Scientist: A loop leucine stands out at this site on uS8, a small ribosomal subunit protein from Gammaproteobacteria. A 78-residue minibinder is modelled against it.

The target sequence is: MSMQDPISDMISRVKNAQSRGHKEVLFNSSKIKLGICKVLESKGYIKQVEVIGEKPKEEIKVILKYFEDAPVIKEFNRASKPGLRKYFSFDQIPLVKGGLGTAIMTTSKGIISSDQAKKEKLGGELICTVF

The starting binder is: GELSPEEIIRRFRKAVKRIAKGEPEPALQTAARLSVLAARSGEVAEERREIMRELPPDSEGRDRFRELLWRQYEKEYQ

The two are predicted to dock like this:
């Protein structure tokens, strides 16, 4: 997987694991990856996230969520890329599926959902979207 | 013809309250449909979000609602 975009790599690993019905998925830890996963957990897209191991070998373990044998995550897409960053003010953050999904943002206060960013009036970079 | 955004929200709140009382599949289906209509309106996005916070904590019911929401979204945008 491309080392130029670790977030795209994480997204691919999650989607592949879900398509195969796996209970969990592991990947190398980073602050951004963990932040994204915590938003997924708080929004109910994954069952649980935890960090395992010790530095420098820390990994993130995500417990995937299914309902009636179908993945709970229906779409999980990279938005901002190293070569094409996408920044928005809090009132211009794009809606995911008309507001039914969630955009995940990097802001001055960390990695948060678009709902939280709008509430706190924080702009930032649109990392990815989930539905 | 079409329901006004205000009427959509009123009915959506009522459906969510039925779900909270343990009403089964019909209330979930109604809530999913009205949630998609509210999202398409755009005028009541904050009201829709407020109502969504009132959905019951039952993990299975919320997962079922998410699945119905997705299916309804597919219908509206197919």
């Amino acid at each position: 997987m491309s080392m130029q975009d670790p977030i795209s790599d994480m997204i691919s690993r999650v989607k592949n694991a879900q398509s195969r019905g796996h209970k969990e998925v592991l990947f190398n830890s980073s602050k951004i990856k963990l932040g994204i996963c915590k938003v997924l957990e708080s929004k109910g897209y994954i069952k649980q996230v935890e960090v395992i191991g010790e530095k420098p070998k820390e990994e993130i373990k995500v417990i995937l969520k299914y309902f009636e044998d179908a993945p709970v995550i229906k779409e999980f897409n990279r938005a901002s890329k190293p070569g094409l960053r996408k920044y928005f003010s809090f009132d211009q953050i794009p809606l995911v599926k008309g507001g039914l999904g969630t955009a995940i943002m990097t802001t001055s206060k960390g990695i948060i959902s678009s709902d939280q960013a709008k509430k706190e009036k924080l702009g930032g970079e649109l990392i990815c979207t989930v539905f | 013809g079409e329901l006004s955004p205000e009427e959509i929200i009123r009915r959506f709140r009522k459906a969510v309250k039925r779900i909270a009382k343990g009403e089964p599949e019909p209330a979930l289906q109604t809530a999913a449909r009205l949630s998609v209509l509210a999202a398409r309106s755009g005028e009541v996005a904050e009201e829709r979000r407020e109502i969504m916070r009132e959905l019951p904590p039952d993990s299975e019911g919320r997962d079922r609602f998410r699945e119905l929401l997705w299916r309804q979204y597919e219908k509206e945008y197919q």

What kind of evidence do we have?

Colleague: Every structure and binding effect here is predicted by computation, with nothing measured in a laboratory.

Scientist: The first step is D63→Q. Binder D63 lies against target K65 and F67, forming a salt bridge with the lysine. Does the variant bind more tightly?

Colleague: No, predicted binding is weaker. No reliable pose emerges, but neutral glutamine presumably forfeits the charge pairing.

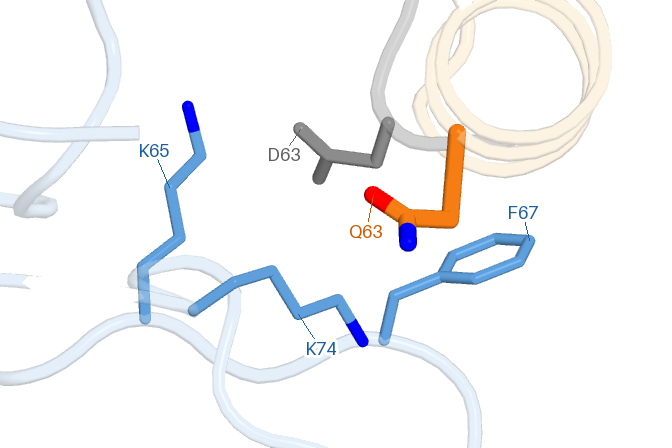
D63→Q, with the old side chain gray, the new one orange, and target K65, F67 and K74 blue. Only one of the repeated predictions is pictured each time, with dashes for its possible hydrogen bonds; only those that persist from model to model count as bonds in the text.

Scientist: Binder Y73 rests on target K97 and F131. Is Y73→E deleterious?

Colleague: Yes, it is predicted to be. Its placement is uncertain, though a carboxylate probably replaces an aromatic ring poorly against phenylalanine.

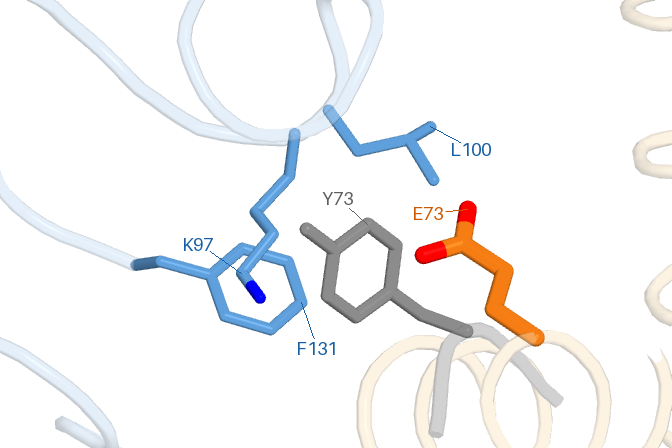
Y73→E beside target K97, L100 and F131.

Scientist: Give a verdict on Y73→M, at that same contact: tighter, looser or the same?

Colleague: Looser, as modelled, with no dependable pose. Methionine is hydrophobic, so tyrosine's flat ring or hydroxyl may matter too.

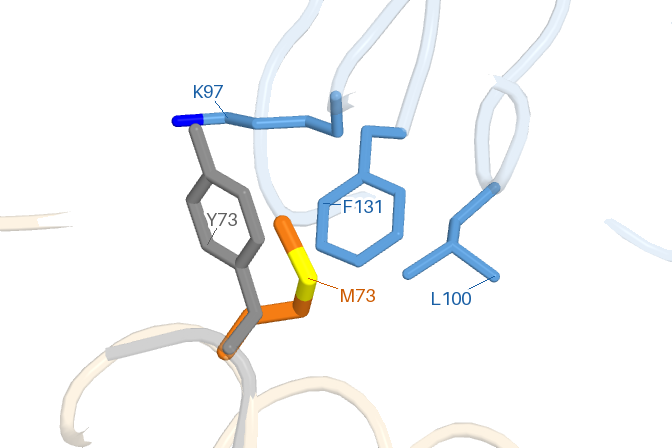
Y73→M beside target K97, L100 and F131.

Scientist: Binder E67 forms a salt bridge with target K74. Does E67→D hurt or help?

Colleague: Neither, by prediction, so E67 stays. The geometry is unresolved, but keeping the charge may be enough despite the shorter reach.

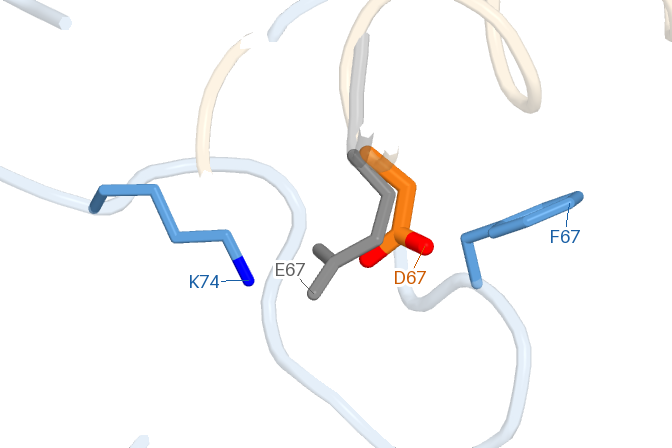
E67→D with target F67 and K74.

Scientist: Binder R66 hydrogen-bonds to the target's K43 backbone and leans on its Y45. Is R66→M worse at binding?

Colleague: Yes, it is computed to be worse. The pose is unclear, but methionine's side chain cannot donate that hydrogen bond, a plausible cost.

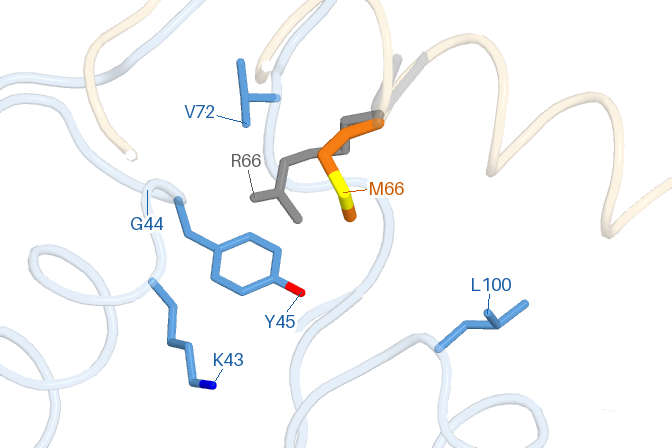
R66→M among target K43, G44, Y45, V72 and L100.

Scientist: Does R66→A, removing that same arginine, bind more tightly?

Colleague: No, weaker binding is expected. Without a trustworthy pose, I can only infer that a methyl group supplies neither the bond nor the packing.

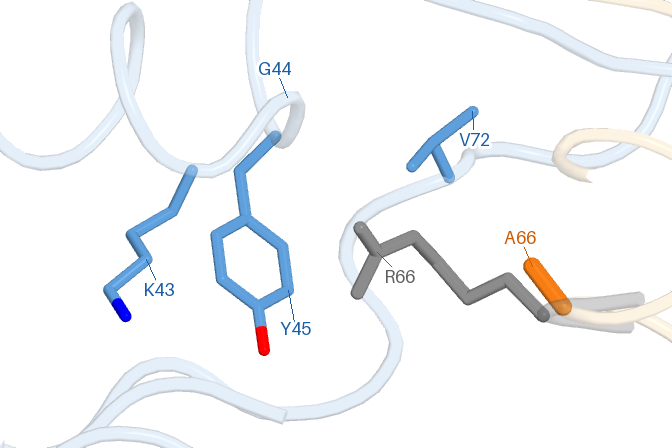
R66→A laid onto the earlier pose, with target K43, G44, Y45 and V72.

Scientist: Binder E60, in a loop, grazes target F67. Is E60→I deleterious?

Colleague: Yes, in the prediction. No clear arrangement emerges, and so faint a contact doesn't explain the loss.

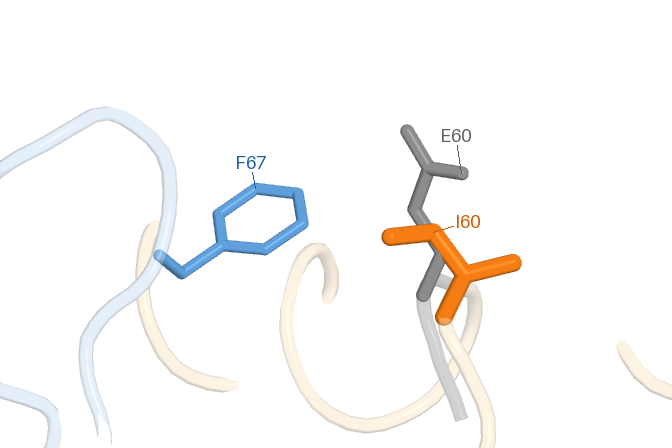
E60→I near target F67.

Scientist: Binder R64 lies on target F67 and pairs with target E68. Your verdict on R64→F?

Colleague: Predicted looser. The ring's position is uncertain, but any aromatic packing apparently fails to repay the lost salt bridge.

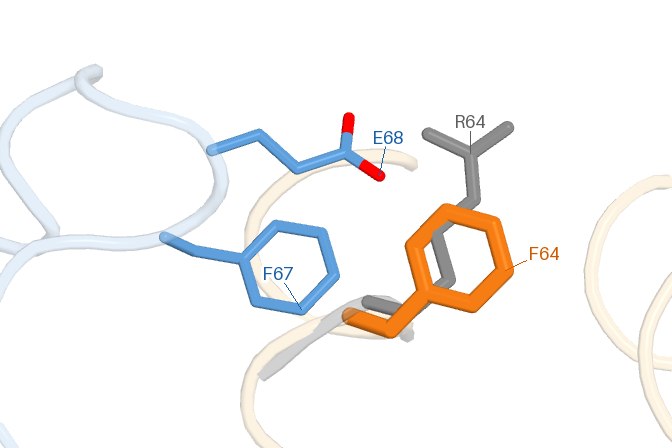
R64→F with target F67 and E68.

Scientist: Back to binder R66, against target K43 and Y45. Does R66→L hurt or help?

Colleague: It hurts predicted binding and leaves the pose unsettled. Like methionine and alanine, leucine lacks arginine's charged, hydrogen-bonding tip, which may be their shared problem.

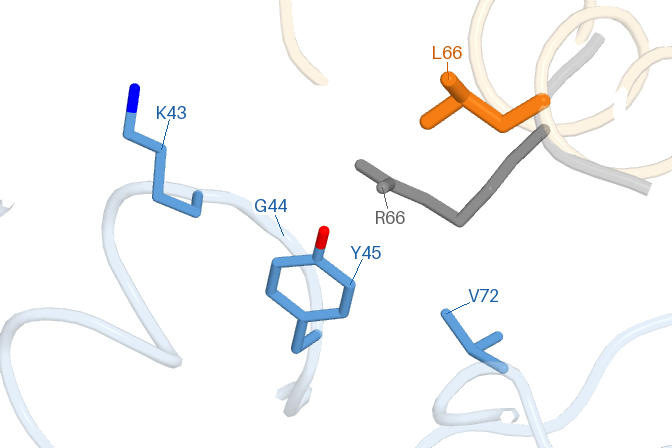
R66→L laid onto the earlier pose, with target K43, G44, Y45 and V72.

Scientist: Binder P24 sits in a loop without lasting target contact. Is P24→D worse than the starting design?

Colleague: No, it's predicted to be better, and becomes the best design so far. Aspartate makes no stable contact either, so any benefit seems indirect, perhaps through loop shape or overall charge facing a lysine-rich site.

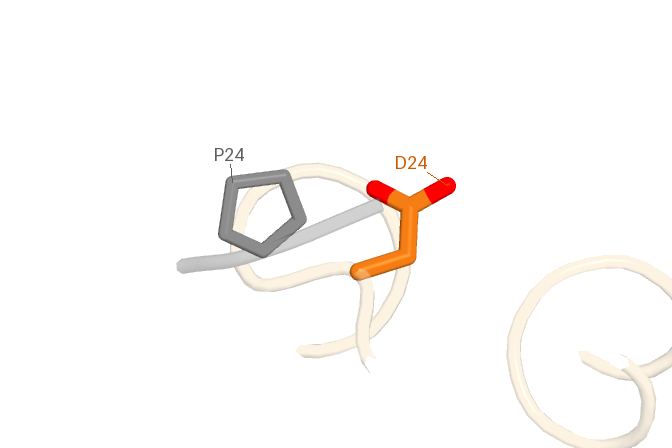
P24→D, with no target residue close enough to draw.

Scientist: In that design, binder A39 nestles against target G98 and L100. Does A39→N bind more tightly?

Colleague: No, modelled binding is far weaker. There is no reliable pose, but a larger, polar side chain probably fits badly so close to the leucine's loop.

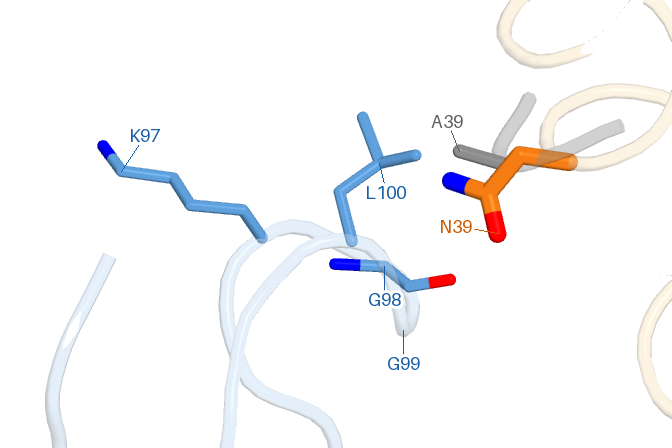
A39→N beside target K97, G98, G99 and L100.

Scientist: Binder R62 has no consistent target partner. Is R62→F deleterious?

Colleague: No, it brings a large predicted advantage and is carried forward with D24. F62 only brushes target K43. Binder R66 trades its hydrogen bond to the K43 backbone for one to target Y45, and binder D58 loses a salt bridge with target K65. Removing positive charge near a lysine may help, but these contacts don't explain so large a gain.

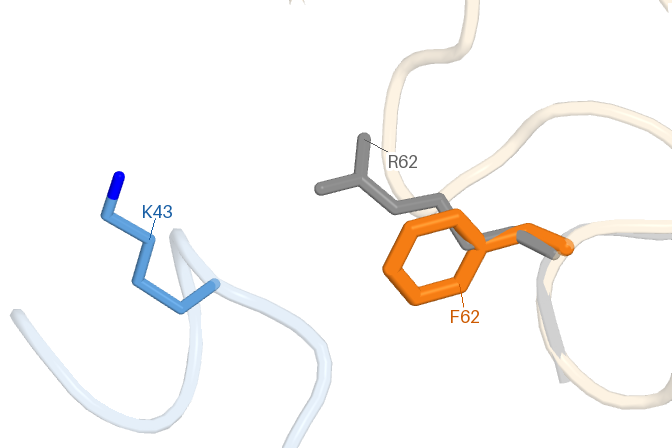
R62→F near target K43.

Scientist: Binder R48 now lightly touches target G99 and L100. Tighter, looser or the same with R48→L?

Colleague: Looser, by computation. Leucine keeps no steady hold on the target, and binder A45 loses its packing against target L95. Arginine's reach may be needed here.

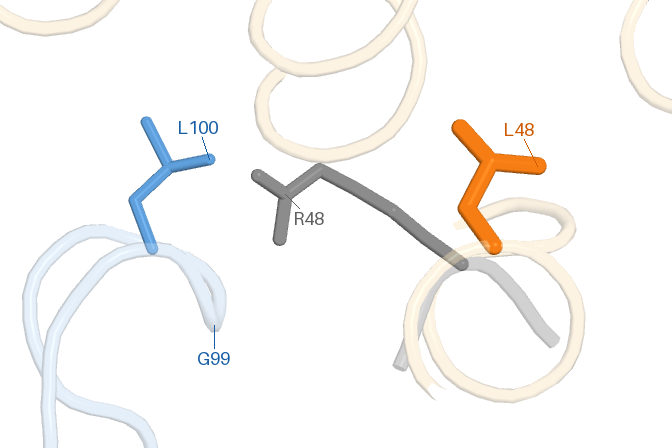
R48→L with target G99 and L100.

Scientist: Binder R40, in helix 2, makes no persistent target contact. Does R40→K hurt or help?

Colleague: It helps in the prediction, so K40 joins D24 and F62. Lysine has no regular partner either, leaving the gain unexplained.

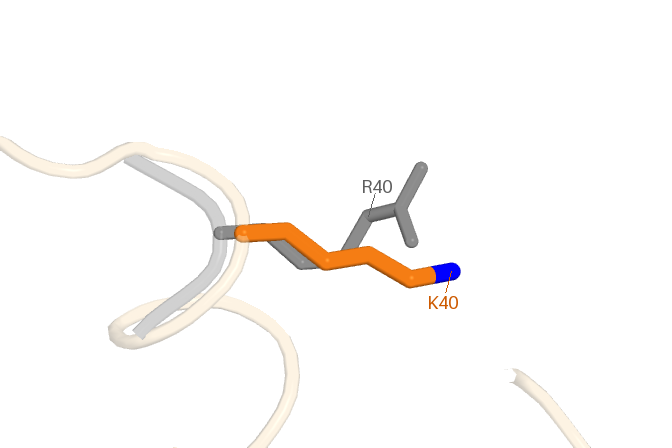
R40→K, with no target residue within drawing range.

Scientist: Binder loop residue E23 also lacks a steady contact. Is E23→P worse than the best design so far?

Colleague: No, they're predicted to be comparable, and E23 stays. The proline remains off the interface, while binder P57 gains packing against target G44 without evident benefit.

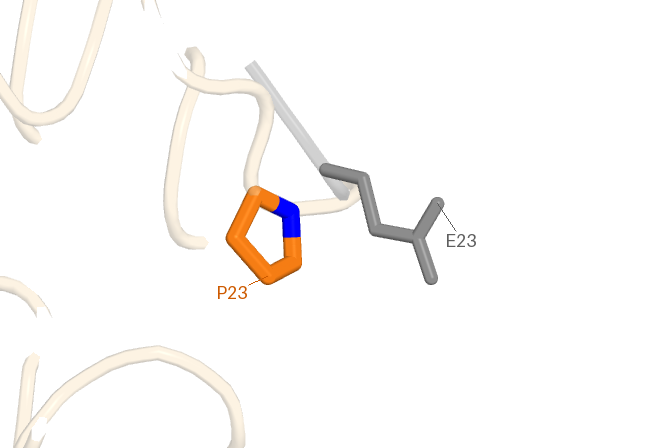
E23→P, with no target residue near enough to show.

Scientist: In the current design, binder R66 bonds to the target's K43 backbone and rests on its Y45. Does R66→M bind more tightly in this setting?

Colleague: No, predicted binding is far weaker, with no convincing pose. Again, the arginine's polar tip appears to matter.

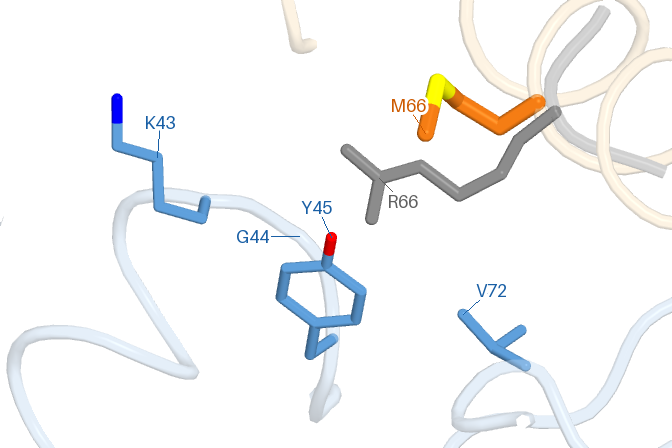
R66→M laid onto the earlier pose, with target K43, G44, Y45 and V72.

Scientist: Binder R48 now packs against target L100. Is R48→L deleterious here?

Colleague: Yes, strongly so in the model. Leucine again fails to engage the target, probably being too short. A new backbone hydrogen bond from binder P57 to target K65 doesn't compensate.

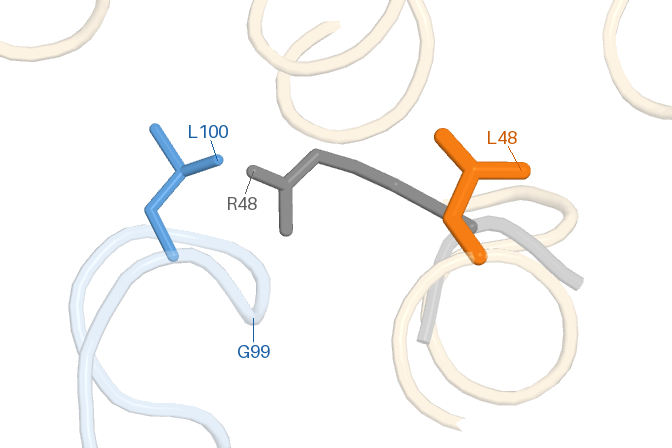
R48→L beside target G99 and L100.

Scientist: Binder E54, in helix 3, has no sustained target contact. What's the verdict on E54→L?

Colleague: Much looser, as predicted. Leucine finds no partner either, but contacts shift elsewhere. Binder R48 gains a hydrogen bond to the target's G99 backbone, binder P57 a backbone bond to target K65, and binder F62 packing on target G44. Binder R49 and P57 lose their packing on target D115 and K43, respectively, and binder R53 leaves the like-charged target K119. The binder may sit differently, though the cause is unclear.

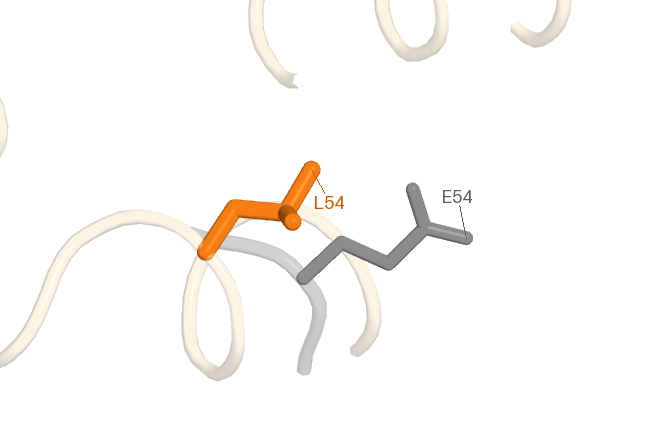
E54→L, with the old binder laid onto the new pose and no target residue close enough to draw.

Scientist: Binder S35 just skims target L100. Does S35→I hurt or help?

Colleague: It hurts predicted binding greatly. Isoleucine does pack against L100, and binder R48 gains a hydrogen bond to the target's G98 backbone, so the contacts don't account for it. Perhaps the branched side chain disturbs how helix 2 sits.

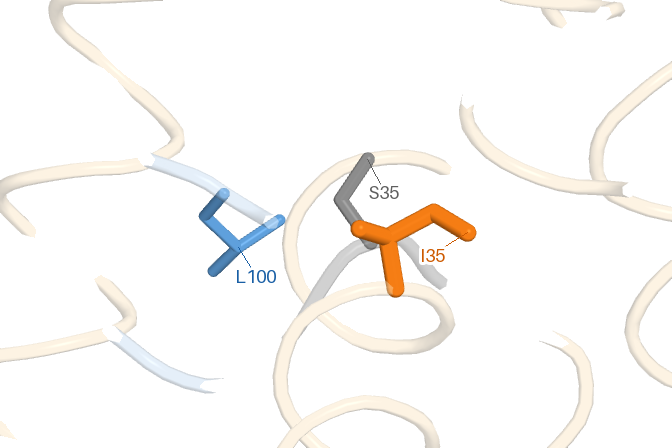
S35→I beside target L100.

Scientist: Which design comes out best overall?

Colleague: The one carrying P24→D, R40→K and R62→F. It is predicted to bind far better than the start, with a confidently modelled interface.

Its sequence is: GELSPEEIIRRFRKAVKRIAKGEDEPALQTAARLSVLAAKSGEVAEERREIMRELPPDSEGFDRFRELLWRQYEKEYQ

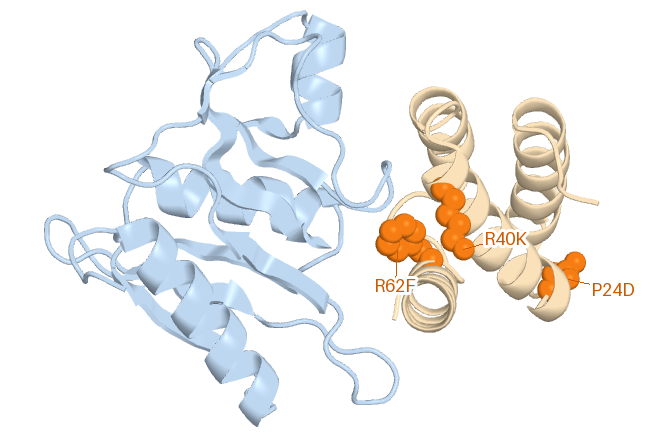
The whole final complex, with the target pale blue, the binder pale orange and the mutated side chains as orange spheres.

Scientist: So what does this target want from a binder?

Colleague: The predictions favor a helix 4 that combines charge pairing with aromatic packing. They favor acids at binder 63 and 67 for target K65 and K74, with either acid tolerated at 67. Arginine suits 64, for target F67 and E68, and 66, for the target's K43 backbone and Y45. Binder W70 and Y73 cover target F131, while binder R49 and R71 pair with target D115 and E68, though of these only Y73 is probed by mutation.

Around target L100, they favor small A39 and long R48 on the binder, alongside the untested L69. Binder D24, K40 and F62 are preferred despite little or no direct contact. They argue against added bulk at 35 or 39, losing the ring at 73, neutralizing 63, and hydrophobic replacements at 48, 54, 60, 64 or 66.